Student: The target is a bacterial RelE/ParE family toxin from a type II toxin-antitoxin system: MARVVRRRPQARIDLAEYAIFIARENPDAAEKFLNAAQATFQTLLAMPGMGSLCHFSNPELQGIRRWAIKGFDKYLIFYQPIDDGIEVVRIIHASRDIEKIFEAQE

The starting design is an 80-residue minibinder: NNEEALQEAILVLELLEVLAPKAVRVEKAIKAVAAGGEAEPEDPNSFLSPSKFTEADVKKSRKAIKSLQTRLKKKVKALQ

Where do they meet?

Tutor: Two binder helices and a loop cover a mostly helical face of the toxin, where Ala16, Ala19, Ile20 and Leu34 lie among charged residues such as Arg7, Glu17 and Arg24. All structures and binding effects here are computed, not measured.

Student: What does L19A do? Binder Leu19 rests against target Ala16, Glu17 and Ile20.

Tutor: It is computed to be neutral, so the template, our best design so far, stays. Ala19 only grazes target Ile20, while binder Phe53 gains contact with target Arg24. Leucine's bulk seems dispensable here.

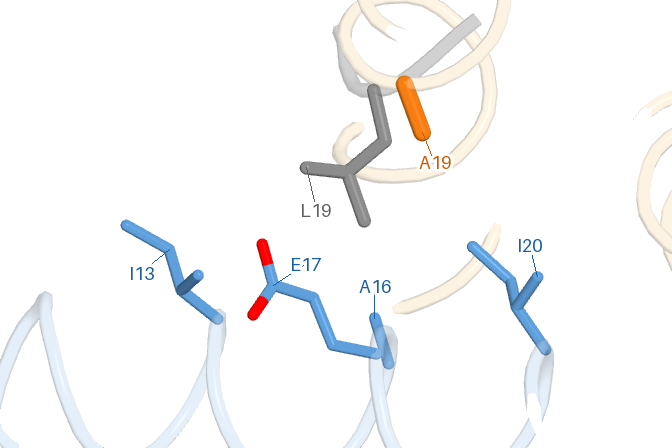
L19A beside target Ile13, Ala16, Glu17 and Ile20, with the old side chain gray, the new orange and target residues blue. Only one of the repeated predictions is pictured each time, with dashes for its possible hydrogen bonds; the text goes by what most predictions agree on, which may be fewer bonds.

Student: Binder Glu8 forms a salt bridge with target Arg7 and touches Gln38. What about E8R?

Tutor: That is a predicted loss, with no reliable pose. Placing a positive charge beside target Arg7 plausibly turns attraction into repulsion.

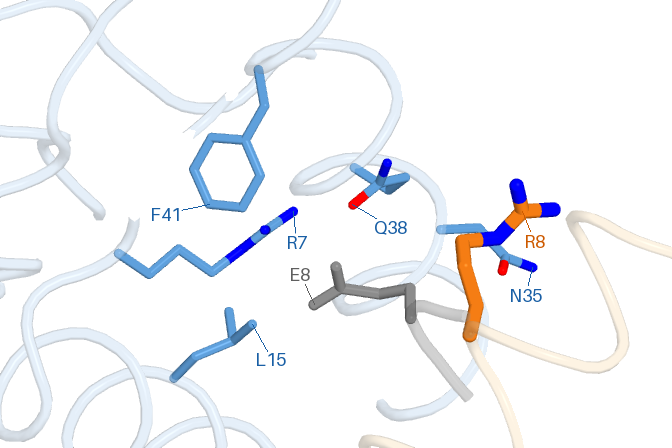
E8R near target Arg7 and Gln38.

Student: And E4R, where binder Glu4 lies against target Gln42?

Tutor: The prediction is essentially unchanged. Arg4 keeps that contact and adds a hydrogen bond to the same glutamine, so this position appears to accept either charge.

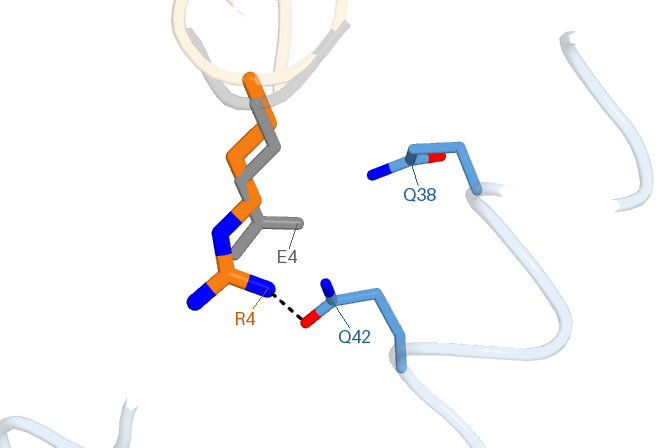
E4R near target Gln38 and Gln42.

Student: How does E8S+S46A+I65V+R71N fare? Besides Glu8, it replaces Ser46, hydrogen-bonded to target Glu17; Ile65, against target Ile20; and Arg71, paired with target Asp28 and Glu31.

Tutor: It is computed to be strongly unfavorable, and the binder cannot be placed with confidence. Removing salt bridges from both helices may contribute, but no substitution is isolated.

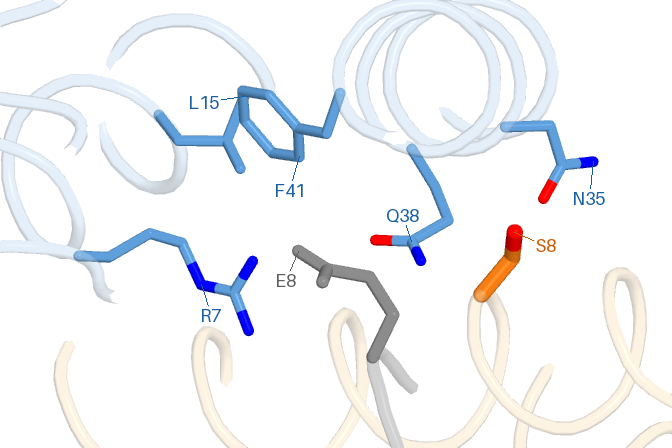
E8S near target Arg7 and Gln38.

Student: What if L19H puts histidine in leucine's place against target Ala16, Glu17 and Ile20?

Tutor: The result is a predicted loss. His19 hydrogen-bonds to the backbone of target Ile13, but binder Leu68 loses target Ile20 and binder Lys75 loses target Asn35. Since alanine is tolerated, a bulky polar ring probably disturbs the surrounding fit.

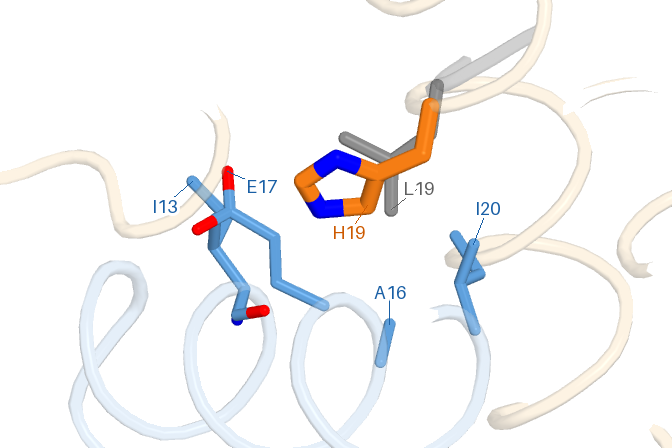
L19H beside target Ile13, Glu17 and Ile20.

Student: In P44K+S46V+D57E+A64G, the old residues meet target Arg96, Glu17, Arg24, and Ala23 with Arg24, respectively. What happens?

Tutor: The set is computed to be unfavorable. Lys44, Val46 and Glu57 make no lasting target contact, and Gly64 merely brushes target Ala23 and Pro27. Contacts gained elsewhere apparently fail to compensate, and glycine may also loosen the helix.

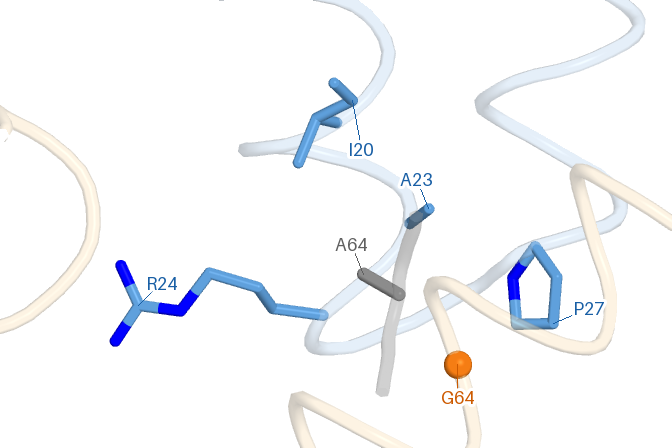
A64G near target Ala23, Arg24 and Pro27.

Student: And A64L, enlarging the alanine that touches target Ala23 and Arg24?

Tutor: Neither gain nor loss is predicted. The binder shifts, bringing Leu64 onto target Ala19 and Ala30, while binder Glu14 replaces Glu8 as the partner of target Arg7. The exchanged contacts may balance out.

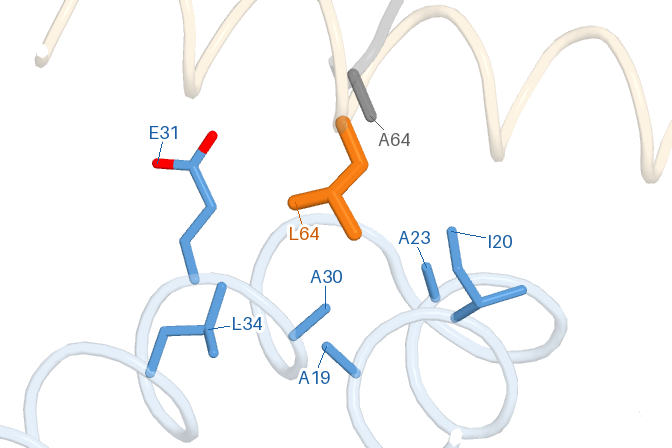
A64L near target Ala19, Ala23 and Ala30, with the old binder overlaid on the new pose.

Student: What about E8T+K22N+K60Y+L68M? Binder Glu8, Lys22 and Lys60 pair with target Arg7, Glu17 and Glu25, while Leu68 sits on target Ala19, Ile20 and Ala23.

Tutor: A large loss is predicted, without a dependable pose. Losing these complementary charges together is a plausible cause, though methionine's effect cannot be separated.

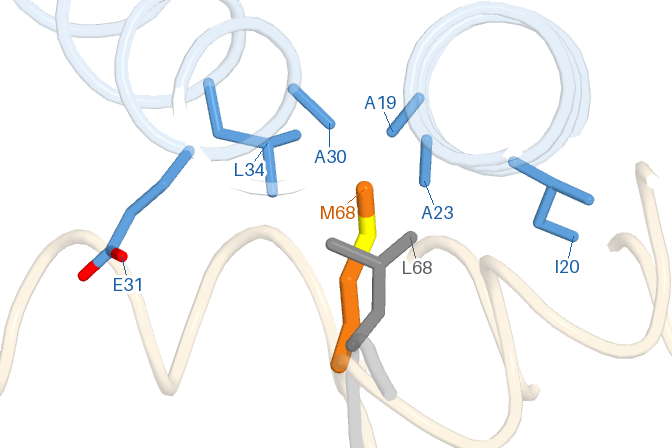
L68M near target Ala19, Ile20 and Ala23, with the variant overlaid on the earlier pose.

Student: And S46P+D57E+S61Q+R62K? Binder Ser46 bonds to target Glu17, Asp57 pairs with target Arg24, Ser61 grazes target Ile20 and Arg24, and Arg62 has no stable target contact.

Tutor: This trial is a predicted gain and becomes the template. Pro46 and Lys62 make no lasting target contact, and Glu57 and Gln61 only skim the toxin, but binder Leu11 now meets target Arg7 and Arg12. Proline might stiffen the loop, though the contacts single out no substitution.

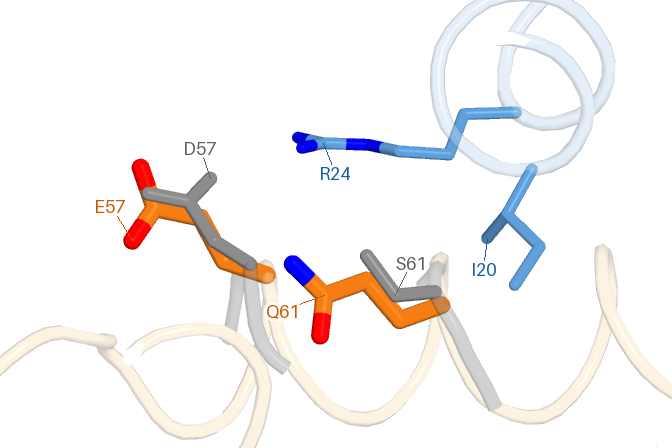
S61Q+D57E near target Ile20 and Arg24.

Student: What follows from L11Y+N45D+A64M+R71Y? Binder Leu11 touches target Arg7 and Arg12, Asn45 grazes target Glu17, Ala64 meets target Ala23 and Arg24, and Arg71 bridges target Asp28 and Glu31.

Tutor: The computed effect is strongly unfavorable, leaving the pose uncertain. Larger side chains may crowd the interface, and Asp45 might repel target Glu17.

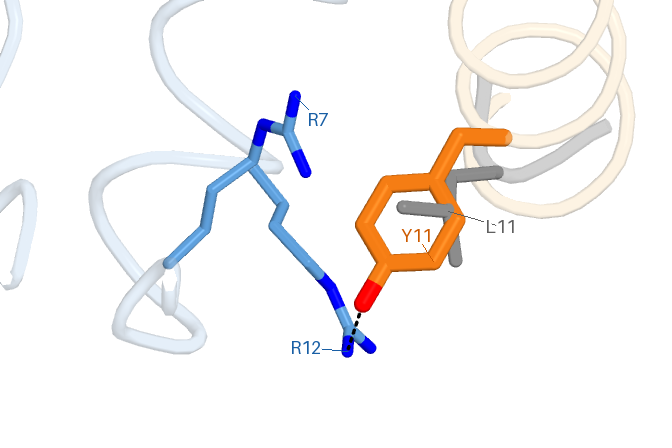
L11Y near target Arg7 and Arg12.

Student: Binder Phe47 now lies against target Glu17 and Ile20. What does F47W do?

Tutor: It comes out level with the template in the prediction. Trp47 touches the same residues, so the larger ring seems to add little.

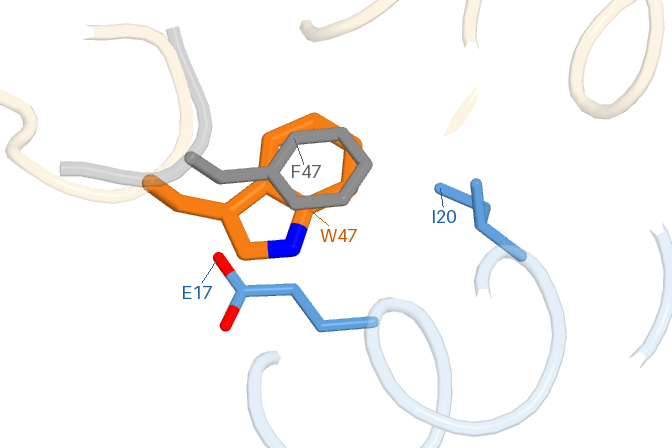
F47W beside target Glu17 and Ile20.

Student: How about E8I+E57Q+A64S+S67L? Binder Glu8 still pairs with target Arg7, Ala64 touches target Ala23 and Arg24, and Glu57 and Ser67 skim target Arg24 and Pro27, respectively.

Tutor: Together they give a large predicted loss and no trustworthy pose. As in the other trials replacing Glu8, losing the acid near target Arg7 is a suspect, though the other substitutions may contribute.

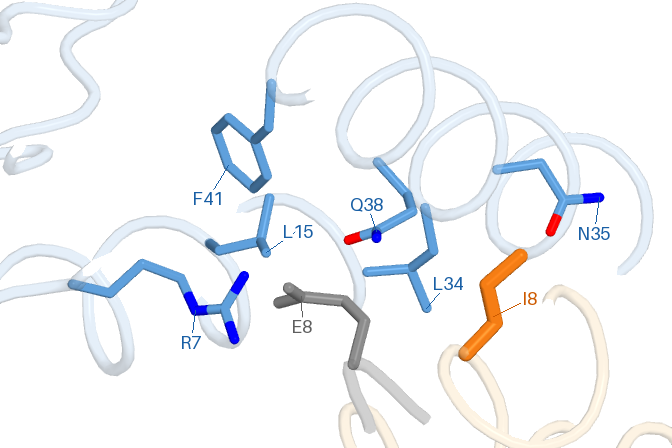
E8I near target Arg7, Leu15 and Gln38.

Student: And V58L? Binder Val58 has no lasting contact with the target.

Tutor: It is computed to be strongly favorable and joins the template. Leu58 makes no lasting target contact either, but the pose shifts. Binder Leu11 gains target Gln38 and Phe41, and binder Glu14 takes over target Arg7 from Glu8. The effect may be indirect, through packing within the binder. A64L produces a similar exchange without a gain, so these contacts do not fully explain it.

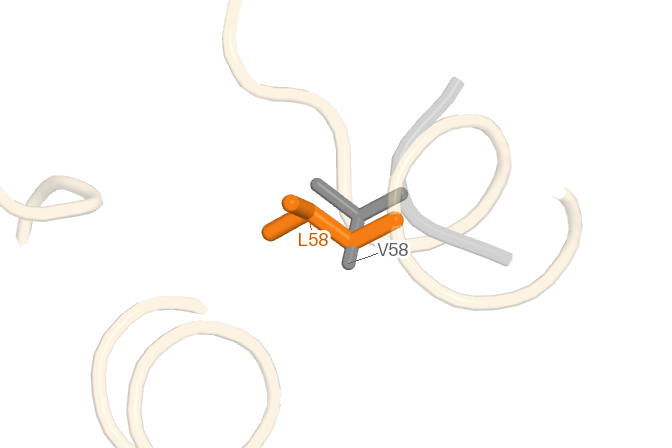
V58L, with no target residue close enough to draw.

Student: What of V18I+F47I+L48K+K75N? Binder Val18 touches target Arg12, Ile13 and Ala16; Phe47 now meets target Tyr18, Phe21 and His93; Leu48 covers target Glu17, Ile20 and Phe21; and Lys75 bonds to target Asn35.

Tutor: The predicted loss is large, and no reliable placement emerges. Removing the loop's aromatic ring and putting a charge beside target Ile20 and Phe21 could spoil nonpolar packing, although neither is tested alone.

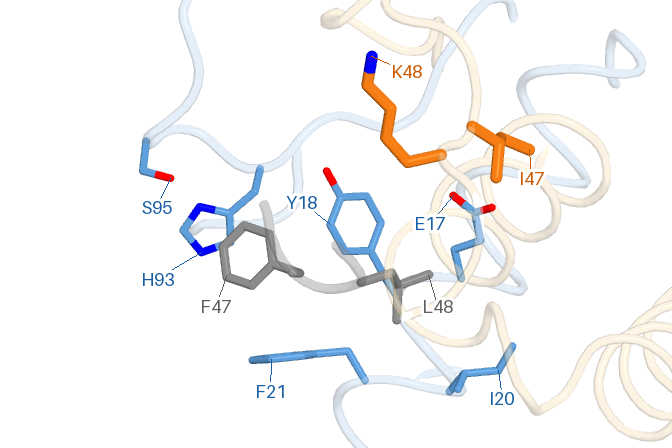
F47I+L48K near target Tyr18, Ile20, Phe21 and His93, with the variant overlaid on the earlier pose.

Student: And V18E+P44K+Q61G+R71Y? Besides Val18, it replaces Pro44, whose backbone bonds to target Arg96; Gln61, grazing target Ile20 and Arg24; and Arg71, paired with target Asp28 and Glu31.

Tutor: That combination is computed to be strongly unfavorable, with the pose unresolved. Possible causes include burying Glu18 against target Ile13 and Ala16, or bringing Lys44 near target Arg96.

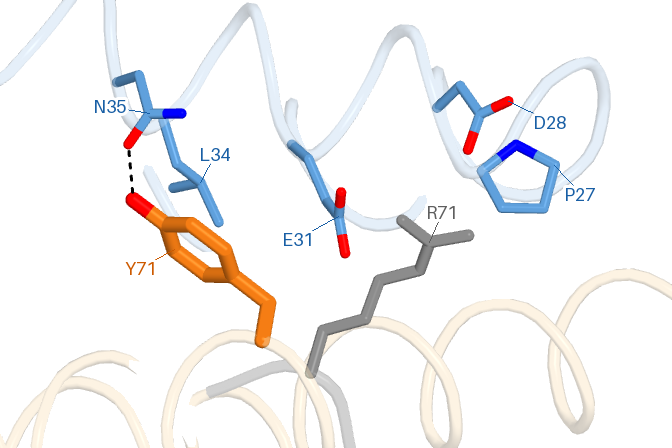
R71Y near target Pro27, Asp28 and Glu31.

Student: What does R71N do alone? Binder Arg71 has those salt bridges and also leans on target Pro27.

Tutor: No appreciable change is predicted, and the template stays. Asn71 only brushes target Glu31, and binder Ser67 loses target Pro27. These salt bridges seem dispensable here, perhaps because water competes for the charges.

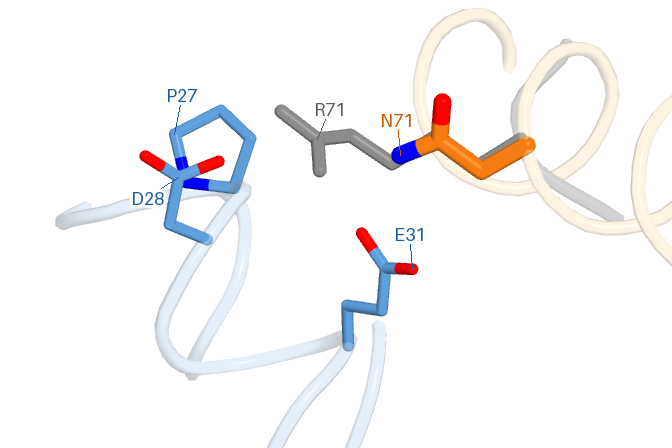
R71N near target Pro27, Asp28 and Glu31.

Student: Which design is best overall?

Tutor: The one carrying S46P+D57E+V58L+S61Q+R62K, a large predicted gain over the start with a confidently modelled interface: NNEEALQEAILVLELLEVLAPKAVRVEKAIKAVAAGGEAEPEDPNPFLSPSKFTEAELKKQKKAIKSLQTRLKKKVKALQ

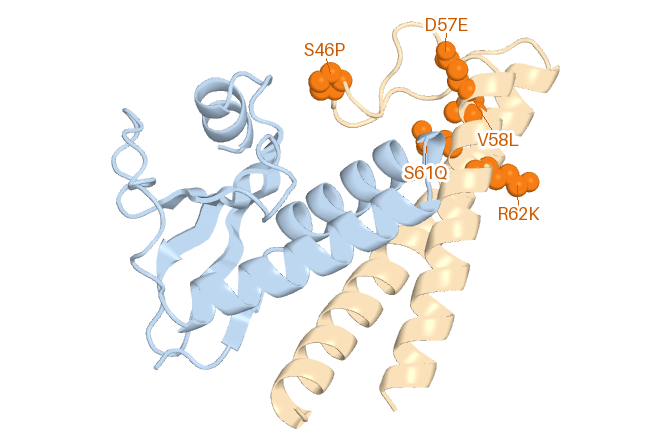
The final complex, with the target pale blue, the binder pale orange and side chains differing from the start as orange spheres.

Student: So what does this target want from a binder?

Tutor: The predictions favor a nonpolar core. On the first helix, Leu11 meets target Phe41, Leu15 target Leu34, and Val18 target Ile13 and Ala16. On the second, Ile65 and Leu68 cover target Ile20. In the loop, aromatic Phe47 and aliphatic Leu48 share target Phe21. Support for these comes mostly from modelled contacts and combined substitutions.

Around that core, the favored design matches charges, with binder Glu14 facing target Arg7 and Arg12, Lys22 facing target Glu17, and Lys60 facing target Glu25. Leucine is preferred to valine at binder position 58, despite making no lasting target contact, while positions 4 and 71 show some tolerance. The predictions argue against arginine at binder position 8, histidine at 19, and removing several interface contacts at once.